Designing an antibody Fv against a polymerase beta nucleotidyltransferase domain

The target is a polymerase beta nucleotidyltransferase domain-containing protein from Campylobacterota.

Target sequence: MEKYLNCIKELMNQYQKDGIEIIGLFGSVARGDDDIGSDIDIAYKINYDKFFSIYKDGFSQILRLEEIKEELQKRLHKKVDFVPFNEKIKNEIIYI

Starting Fv, with heavy chain (HC) and light chain (LC) each numbered sequentially: VH: QVQLVESGGGVVQPGRSLRLSCASSGFTYSFSLMHWVRQPPGKGLEWVAFIGFDEYPQYYSDSVKGRFTISRDNSKNTVYLQMNSLRAEDTALYYCAREFFDSATKAFRHYWGQGTLVTVSS VL: EIVLTQSPSSLSASVQDRVTITCRASQVVDTAVAWFQQKPGKAPKLLIYATNRLQSGVPSRFRGSGSGTDFTLTISSLQPEDFATYYCQQDYTHPYTFGGGTKVDIK

The two are predicted to dock like this:
Amino acid sequence: MEKYLNCIKELMNQYQKDGIEIIGLFGSVARGDDDIGSDIDIAYKINYDKFFSIYKDGFSQILRLEEIKEELQKRLHKKVDFVPFNEKIKNEIIYI
Amino acid sequence: QVQLVESGGGVVQPGRSLRLSCASSGFTYSFSLMHWVRQPPGKGLEWVAFIGFDEYPQYYSDSVKGRFTISRDNSKNTVYLQMNSLRAEDTALYYCAREFFDSATKAFRHYWGQGTLVTVSS
Amino acid sequence: EIVLTQSPSSLSASVQDRVTITCRASQVVDTAVAWFQQKPGKAPKLLIYATNRLQSGVPSRFRGSGSGTDFTLTISSLQPEDFATYYCQQDYTHPYTFGGGTKVDIK
């Protein structure tokens, strides 16, 4: 788990400049009961004022989120579920 | 193939309410933006409401602000439009539309349903 | 809200004609303009987004151009399947808005 947190922390600042805030990890990796086949569940929030000021149409907004997910997958060497923050996961997040 | 299916339209009297649904099928969950767009019979397109990648943000046209509420349930791949205090000028075919990136084909998509007709008359 | 004015409201053209439709925004919308095609009894279909990006599967005879407030959809050689109504849309700022439409008829 610590290796995943360190990798994500290296990337967070560039995402935050776009208005995408990484909140933390959740799911099996966060609980410590993951296996080789486990996905990494990452929670995010959007500062919409900032994000929409940079990405002015639906295409560019959607593409940026897909690019971030793909970059996280490449850097972590695992499938990533990139999920908006919500009440269901609030209490299981390991916050960054 | 991605499909969007609207439902919940009908004939109602002014001042009444309707709830429209738009169910999506044929793709896995991804980042998507959802819209309601309406078209009065014989007239052009009018954008109605927008909902972001989750419950927020929500935006409305001035003509429906305060009367209509958009919502989404991502676990059901469904977006809703709650329409209150309906007026004759709300009579239209209501489309839902979904913007998303199709990762299988690496293509941006902007798909529409077939629409559901709402008629408001006394 | 941003008003989009399309010109002309209708036109008649023959197969293989070059067709030009304009869309003028009441405020600067940068490049955030899309074009949709609608045939009778059908839902709209995206042709062009972000002013000049061709949607996948749309023939290359469709071309979008412009910036700021003035935008154009051009069909370089009109085909029988292109007789439809065309709408521009700005997605620069909420509320999003559509133009009034341009009906392209035979002859």

All structures and binding effects described here are computed predictions, not measurements.

What happens when the starting design takes LC Ala32→Val and LC Asp91→Glu?

Prediction: The mutant ranks higher and becomes the best design so far. Alanine only grazes target Lys56, whereas the larger valine rests against both Lys56 and Asp57. Glutamate loosens the old packing against target Asp57. Elsewhere, HC Leu33 reaches target Gly58 and HC Phe108 reaches target Ile62. A closer overall fit may explain the gain, but neither swap can be credited alone.

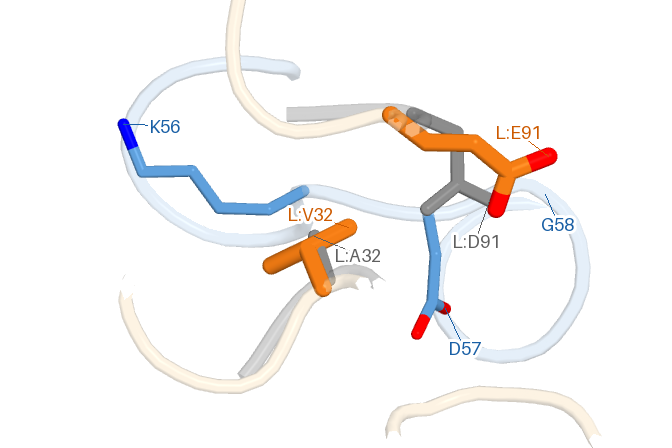
LC Asp91→Glu and Ala32→Val, with old side chains gray, new ones orange, and target Lys56, Asp57 and Gly58 blue. Dashes in these pictures mark polar contacts in a single prediction; a bond that most other predictions lack is treated as absent in the text.

Does LC Thr93→Ser make a difference?

Prediction: The swap is harmless, ranking about level, and is not kept. Neither side chain holds a steady contact with the target. A hydrogen bond appears between HC Ser30 and target Lys69 without lifting the ranking.

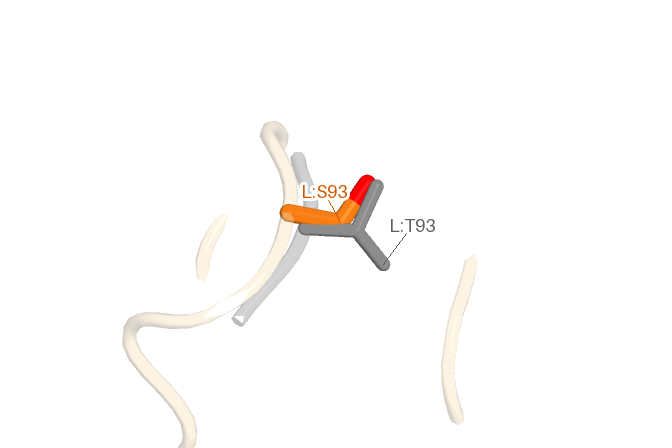
LC Thr93→Ser, with no target residue near enough to draw.

How does a mutant with HC Phe31→Asn, HC Glu99→Asp, HC Phe101→Leu and LC Glu91→His fare?

Prediction: The calculation disfavors it. HC Phe31 lies against target Tyr44, Leu65, Glu66, Lys69 and Phe82. Asparagine hydrogen-bonds to Tyr44 and the Phe82 backbone but keeps only the Tyr44 packing. Contacts at the other swapped positions change little, while HC Lys106 gains a salt bridge to target Glu66 and approaches the like-charged Lys69. The new polar contacts probably cannot repay the loss of the ring.

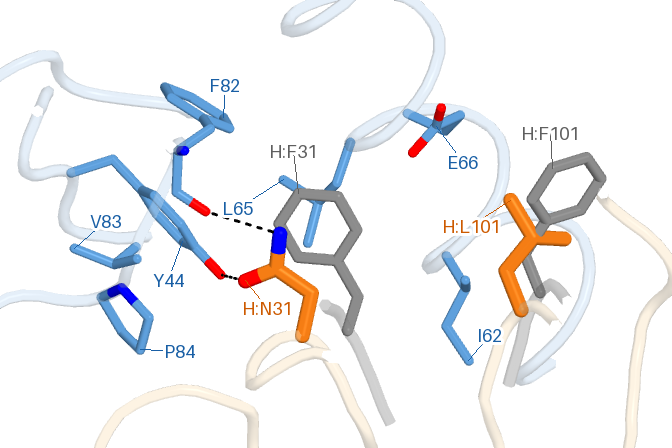
HC Phe31→Asn and Phe101→Leu near target Tyr44, Leu65, Glu66 and Phe82.

What does HC Asp54→Thr do?

Prediction: This mutant ranks far lower. Aspartate hydrogen-bonds to target Tyr48 and sits against Pro84; with threonine, the antibody cannot be placed reliably on the target. Losing the carboxylate or adding a branch near the backbone may unsettle this part of CDR-H2.

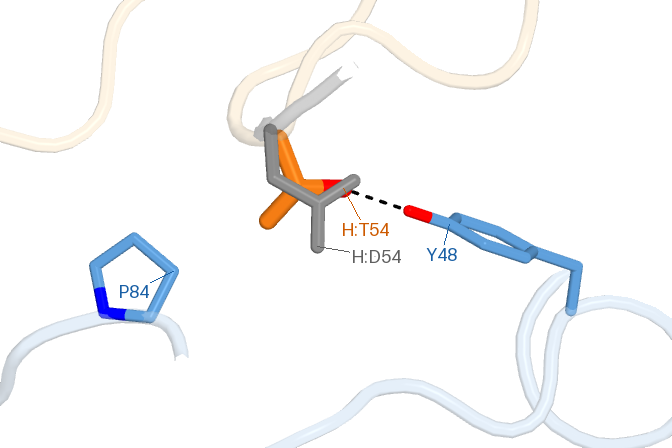
HC Asp54→Thr beside target Tyr48 and Pro84.

What follows from combining HC Ser30→Gln, Leu33→Lys, Asp54→Phe and Phe108→Val?

Prediction: The set is strongly disfavored, and no dependable complex emerges. It puts a charge where HC Leu33 covered target Gly58 and Ile62, removes the side chain bonded to target Tyr48, and shrinks a residue lying on target Phe59. Any of these could hurt. HC Ser30 had only brushed target Glu66.

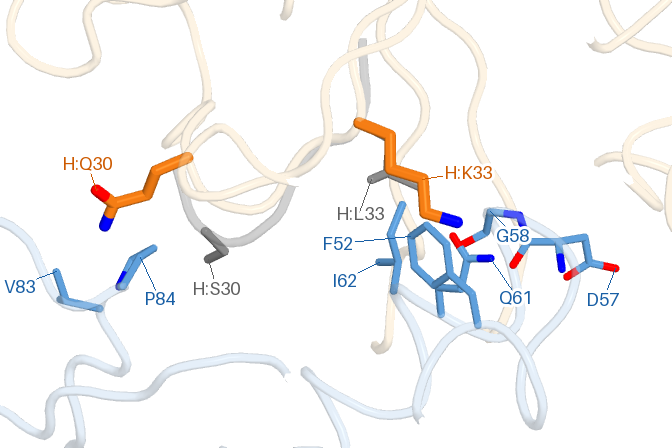
HC Leu33→Lys and Ser30→Gln, laid onto the earlier design's pose, near target Gly58, Gln61 and Ile62.

How do HC Phe31→Tyr, Leu33→Ile, Phe53→Leu and Phe101→Leu work together?

Prediction: They are expected to be harmful. Positions 31 and 33 keep their partners, the tyrosine adds a hydrogen bond to the target Phe82 backbone, and HC Leu101 gains nonpolar neighbors. However, HC Phe53 had spanned target Ile46, Tyr48, Gln61, Ile62 and Leu65, and leucine retains only Leu65. Underfilling that largely hydrophobic patch is one plausible cause.

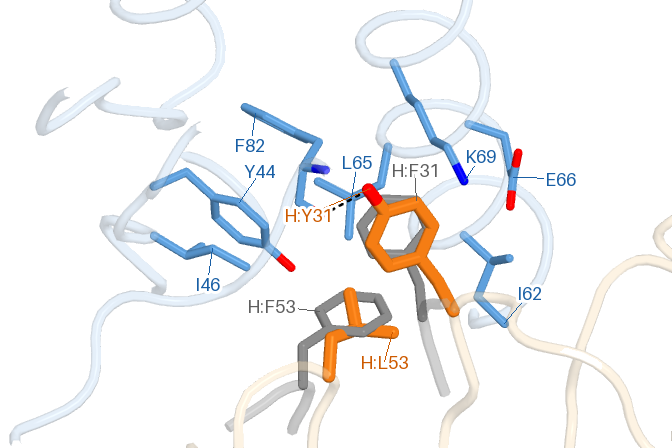
HC Phe31→Tyr and Phe53→Leu among target Tyr44, Ile46, Leu65 and Phe82.

What is the effect of adding a hydroxyl through HC Phe50→Tyr?

Prediction: The mutant ranks lower. Phenylalanine leans on target Phe52, and tyrosine trades this for a hydrogen bond to target Gln61. HC Phe53 also loses hold of target Tyr48, and LC Glu91 comes near the similarly negative target Asp57. Aromatic packing appears to be worth more here than the new bond.

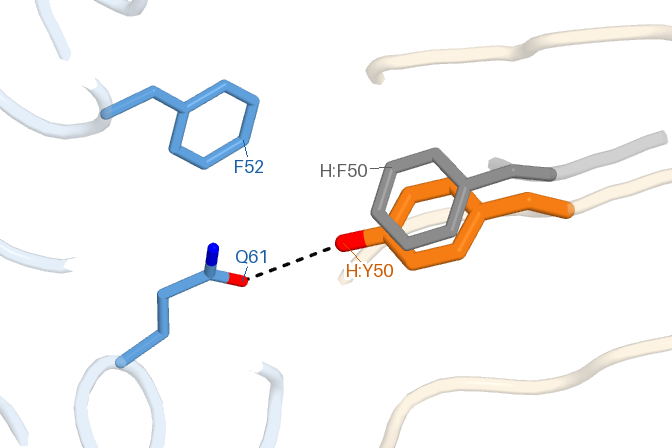
HC Phe50→Tyr with target Phe52 and Gln61.

Where does a mutant carrying HC Leu33→Ser and Phe53→Tyr rank?

Prediction: Far lower, with no trustworthy arrangement of the complex. Both original residues touch target Ile62. Serine removes nonpolar bulk, and tyrosine brings a hydroxyl toward mostly hydrophobic surroundings, so either could spoil the fit.

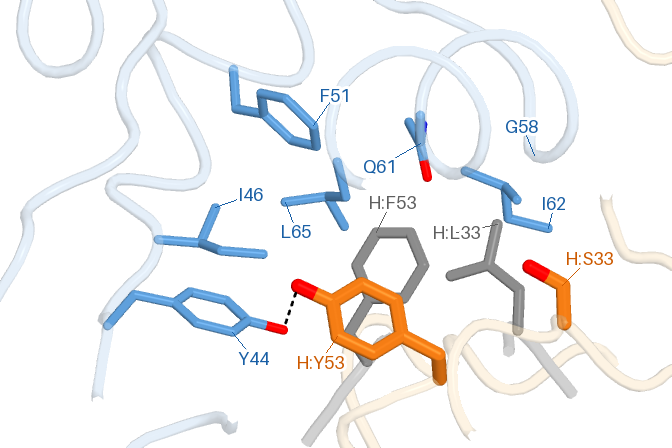
HC Phe53→Tyr and Leu33→Ser near target Ile46, Gly58, Ile62 and Leu65.

What about the framework swap LC Tyr49→Ile?

Prediction: The calculation strongly disfavors it. Both side chains meet target Phe59, although HC Phe53 slips from target Tyr48. A flat ring may suit Phe59 better than a branched chain does, but the contacts do not explain so large a drop.

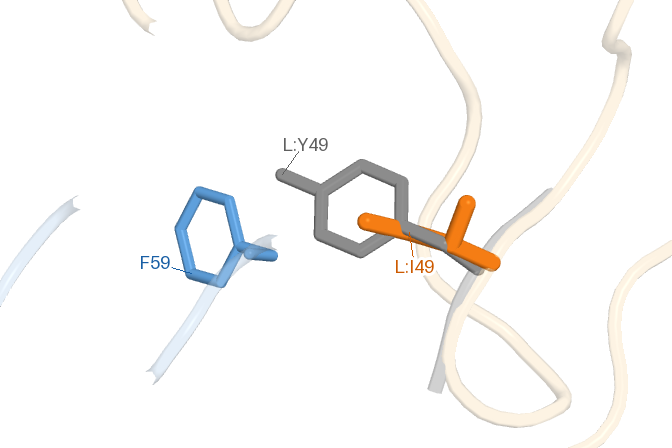
LC Tyr49→Ile next to target Phe59.

How does the design respond to HC Phe53→Ser, Glu99→Arg, Phe100→Val and Phe108→Leu?

Prediction: The combination is expected to be very harmful. Serine abandons the patch around target Ile46, Ile62 and Leu65, merely skimming Tyr44 and Pro84. HC Arg99 and Leu108 lie against target Phe59, while HC Val100 stays peripheral. New salt bridges join HC Lys106 to target Glu70 and LC Asp30 to target Lys56, yet apparently cannot replace the lost aromatic packing.

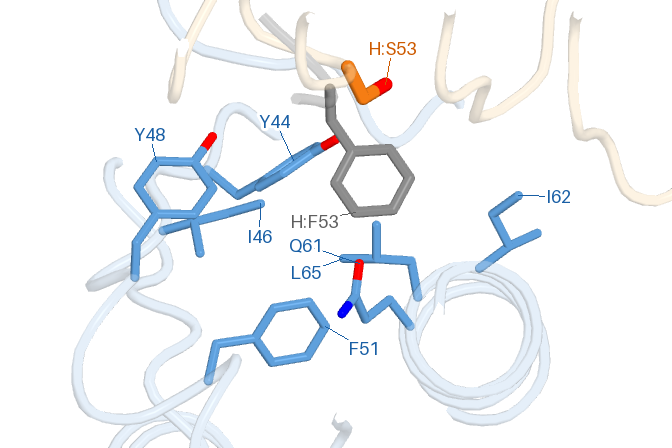
HC Phe53→Ser facing target Ile46, Tyr48, Gln61, Ile62 and Leu65.

What does HC Phe31→Tyr do by itself?

Prediction: It ranks far lower. The ring keeps target Leu65, Lys69 and Phe82 but loses Tyr44 and Glu66, and HC Phe53 parts from target Tyr48. The hydroxyl seems hard to accommodate. The earlier mutant containing this swap kept the ring's packing and fell less, so the cost probably depends on neighboring residues.

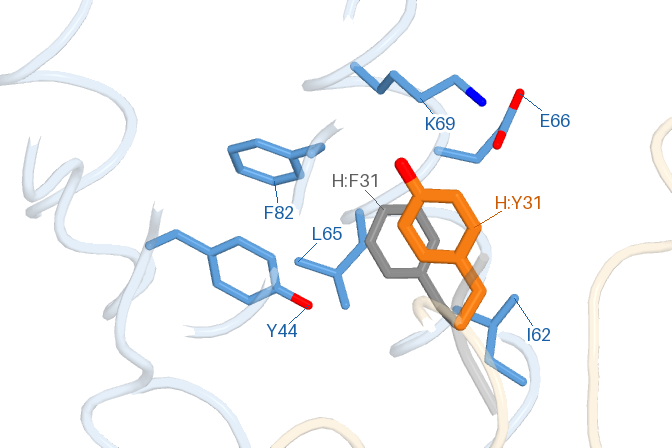
HC Phe31→Tyr among target Tyr44, Leu65, Glu66, Lys69 and Phe82.

What comes of HC Phe31→Val, Asp54→Met, Glu99→Thr and Phe100→Tyr?

Prediction: This mutant is disfavored. Valine scarcely reaches the surface that phenylalanine covered, and methionine keeps target Pro84 but loses the hydrogen bond to Tyr48. HC Thr99 settles against target Phe59 and Ile62, while HC Tyr100 remains marginal. The losses seem to outweigh the gains, though the fall is milder than with threonine at HC 54, so a modelled complex can survive without that aspartate.

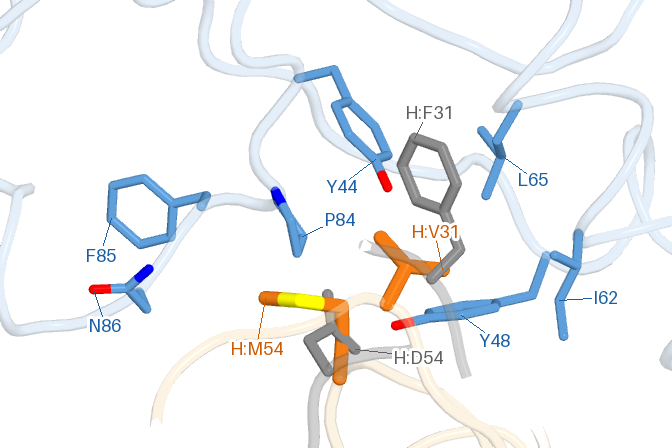
HC Phe31→Val and Asp54→Met near target Tyr44, Tyr48, Leu65 and Pro84.

How is HC Phe108→Asp judged?

Prediction: The swap is computed to be very harmful, leaving the antibody's placement uncertain. Phenylalanine had covered target Gly58, Phe59 and Ile62. A short carboxylate probably suits this nonpolar surface poorly, since it would shed water without finding a charged partner.

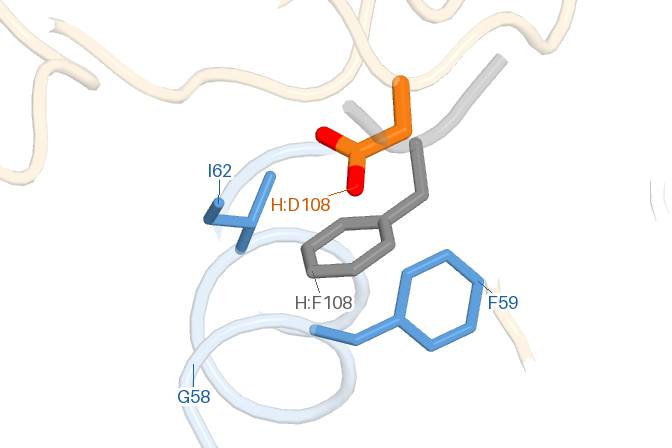
HC Phe108→Asp with target Gly58, Phe59 and Ile62.

What changes with HC Phe101→Ile?

Prediction: The swap is favored by the calculation and joins the best design so far. The ring had rested on target Glu66, whereas isoleucine meets target Ile62 and Leu63, likely better partners for a hydrocarbon side chain. HC Ser30 also hydrogen-bonds to target Lys69. The gain comes although HC Phe53 loses its backbone bond to target Tyr48 and HC Phe108 leaves target Ile62.

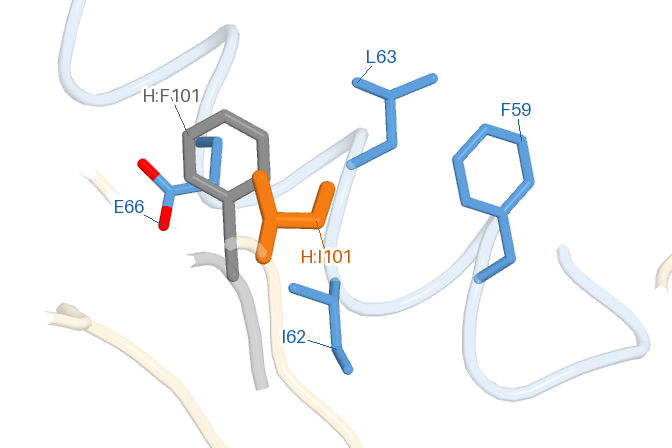
HC Phe101→Ile beside target Phe59, Ile62, Leu63 and Glu66.

Does HC Gln58→Arg shift the ranking?

Prediction: The swap is essentially neutral and is not carried forward. Neither residue engages the target steadily, so the added charge presumably has little to act on.

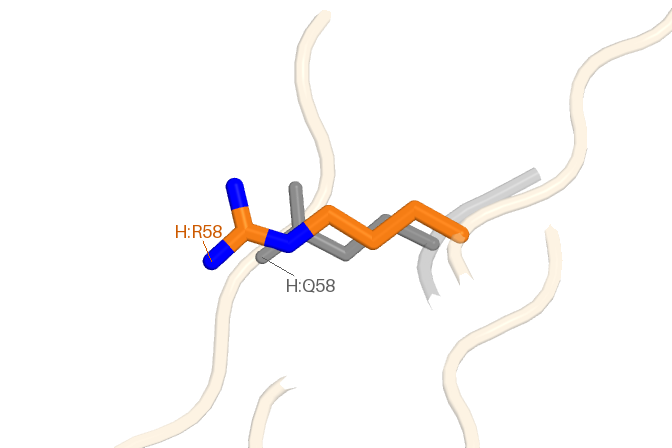
HC Gln58→Arg, with no target residue within drawing range.

How do HC Ala104→Ser and Phe108→Tyr compare with the best design so far?

Prediction: They are harmless but bring no clear gain, and the mutant is set aside. Position 104 has no lasting target contact either way. Tyrosine lies on target Phe59 as phenylalanine did, suggesting that this site tolerates a hydroxyl when the ring stays.

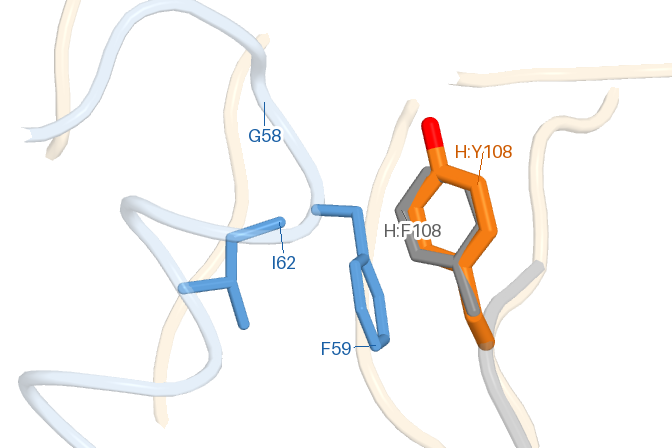
HC Phe108→Tyr near target Gly58, Phe59 and Ile62.

What results from HC Met34→Ser, HC Pro57→Ala, HC Phe108→Tyr and LC Val32→Ala?

Prediction: The set is expected to be helpful and is kept. HC Ala57 retains target Tyr48 but releases Phe52, and LC Ala32 retains target Lys56 but releases Asp57. HC Tyr108 stays on target Phe59, and HC 34 has no steady target contact before or after. Backbone hydrogen bonds to target Tyr48 now come from HC Phe53 and Asp54 instead of HC Tyr56. CDR-H2 may therefore sit better, though no single swap can take the credit.

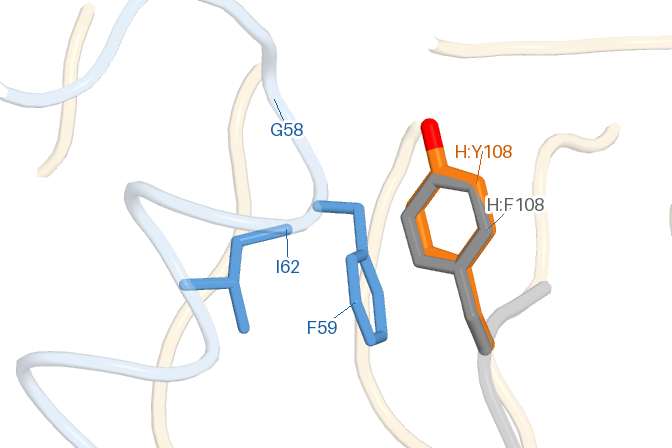
HC Phe108→Tyr shown against target Gly58, Phe59 and Ile62.

This mutant is the best overall and ranks far higher than the start in the calculation. It carries HC Met34→Ser, Pro57→Ala, Phe101→Ile and Phe108→Tyr, plus LC Asp91→Glu, with LC 32 back to alanine.

Final sequence: VH: QVQLVESGGGVVQPGRSLRLSCASSGFTYSFSLSHWVRQPPGKGLEWVAFIGFDEYAQYYSDSVKGRFTISRDNSKNTVYLQMNSLRAEDTALYYCAREFIDSATKAYRHYWGQGTLVTVSS VL: EIVLTQSPSSLSASVQDRVTITCRASQVVDTAVAWFQQKPGKAPKLLIYATNRLQSGVPSRFRGSGSGTDFTLTISSLQPEDFATYYCQQEYTHPYTFGGGTKVDIK

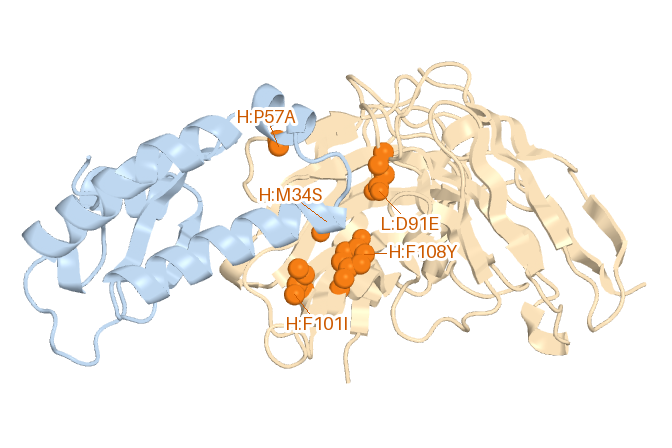
The whole final complex, with the target pale blue, the binder pale orange and side chains that differ from the start as orange spheres.

Against this target, the predictions favor a closely fitted aromatic and aliphatic surface. Phenylalanine is preferred at HC 31, against target Tyr44, Leu65 and Phe82; at HC 53, against target Ile46, Ile62 and Leu65; and at HC 50, against target Phe52. Target Phe59 is best served by rings: tyrosine at LC 49 and phenylalanine or tyrosine at HC 108. Leucine at HC 33 and isoleucine at HC 101 cover the helix around target Ile62, while HC Asp54 and the nearby backbone supply hydrogen bonds to target Tyr48.

The predictions disfavor mutants that shrink these rings, add hydroxyls at HC 31, 50 or 53, replace HC Asp54, or put charge at HC 33 or 108, although the evidence for HC 33 and 53 comes only from combined swaps. New hydrogen bonds and salt bridges do not rescue mutants that lose central packing, and the swaps at LC 93 and HC 58, which lack steady target contacts, change little.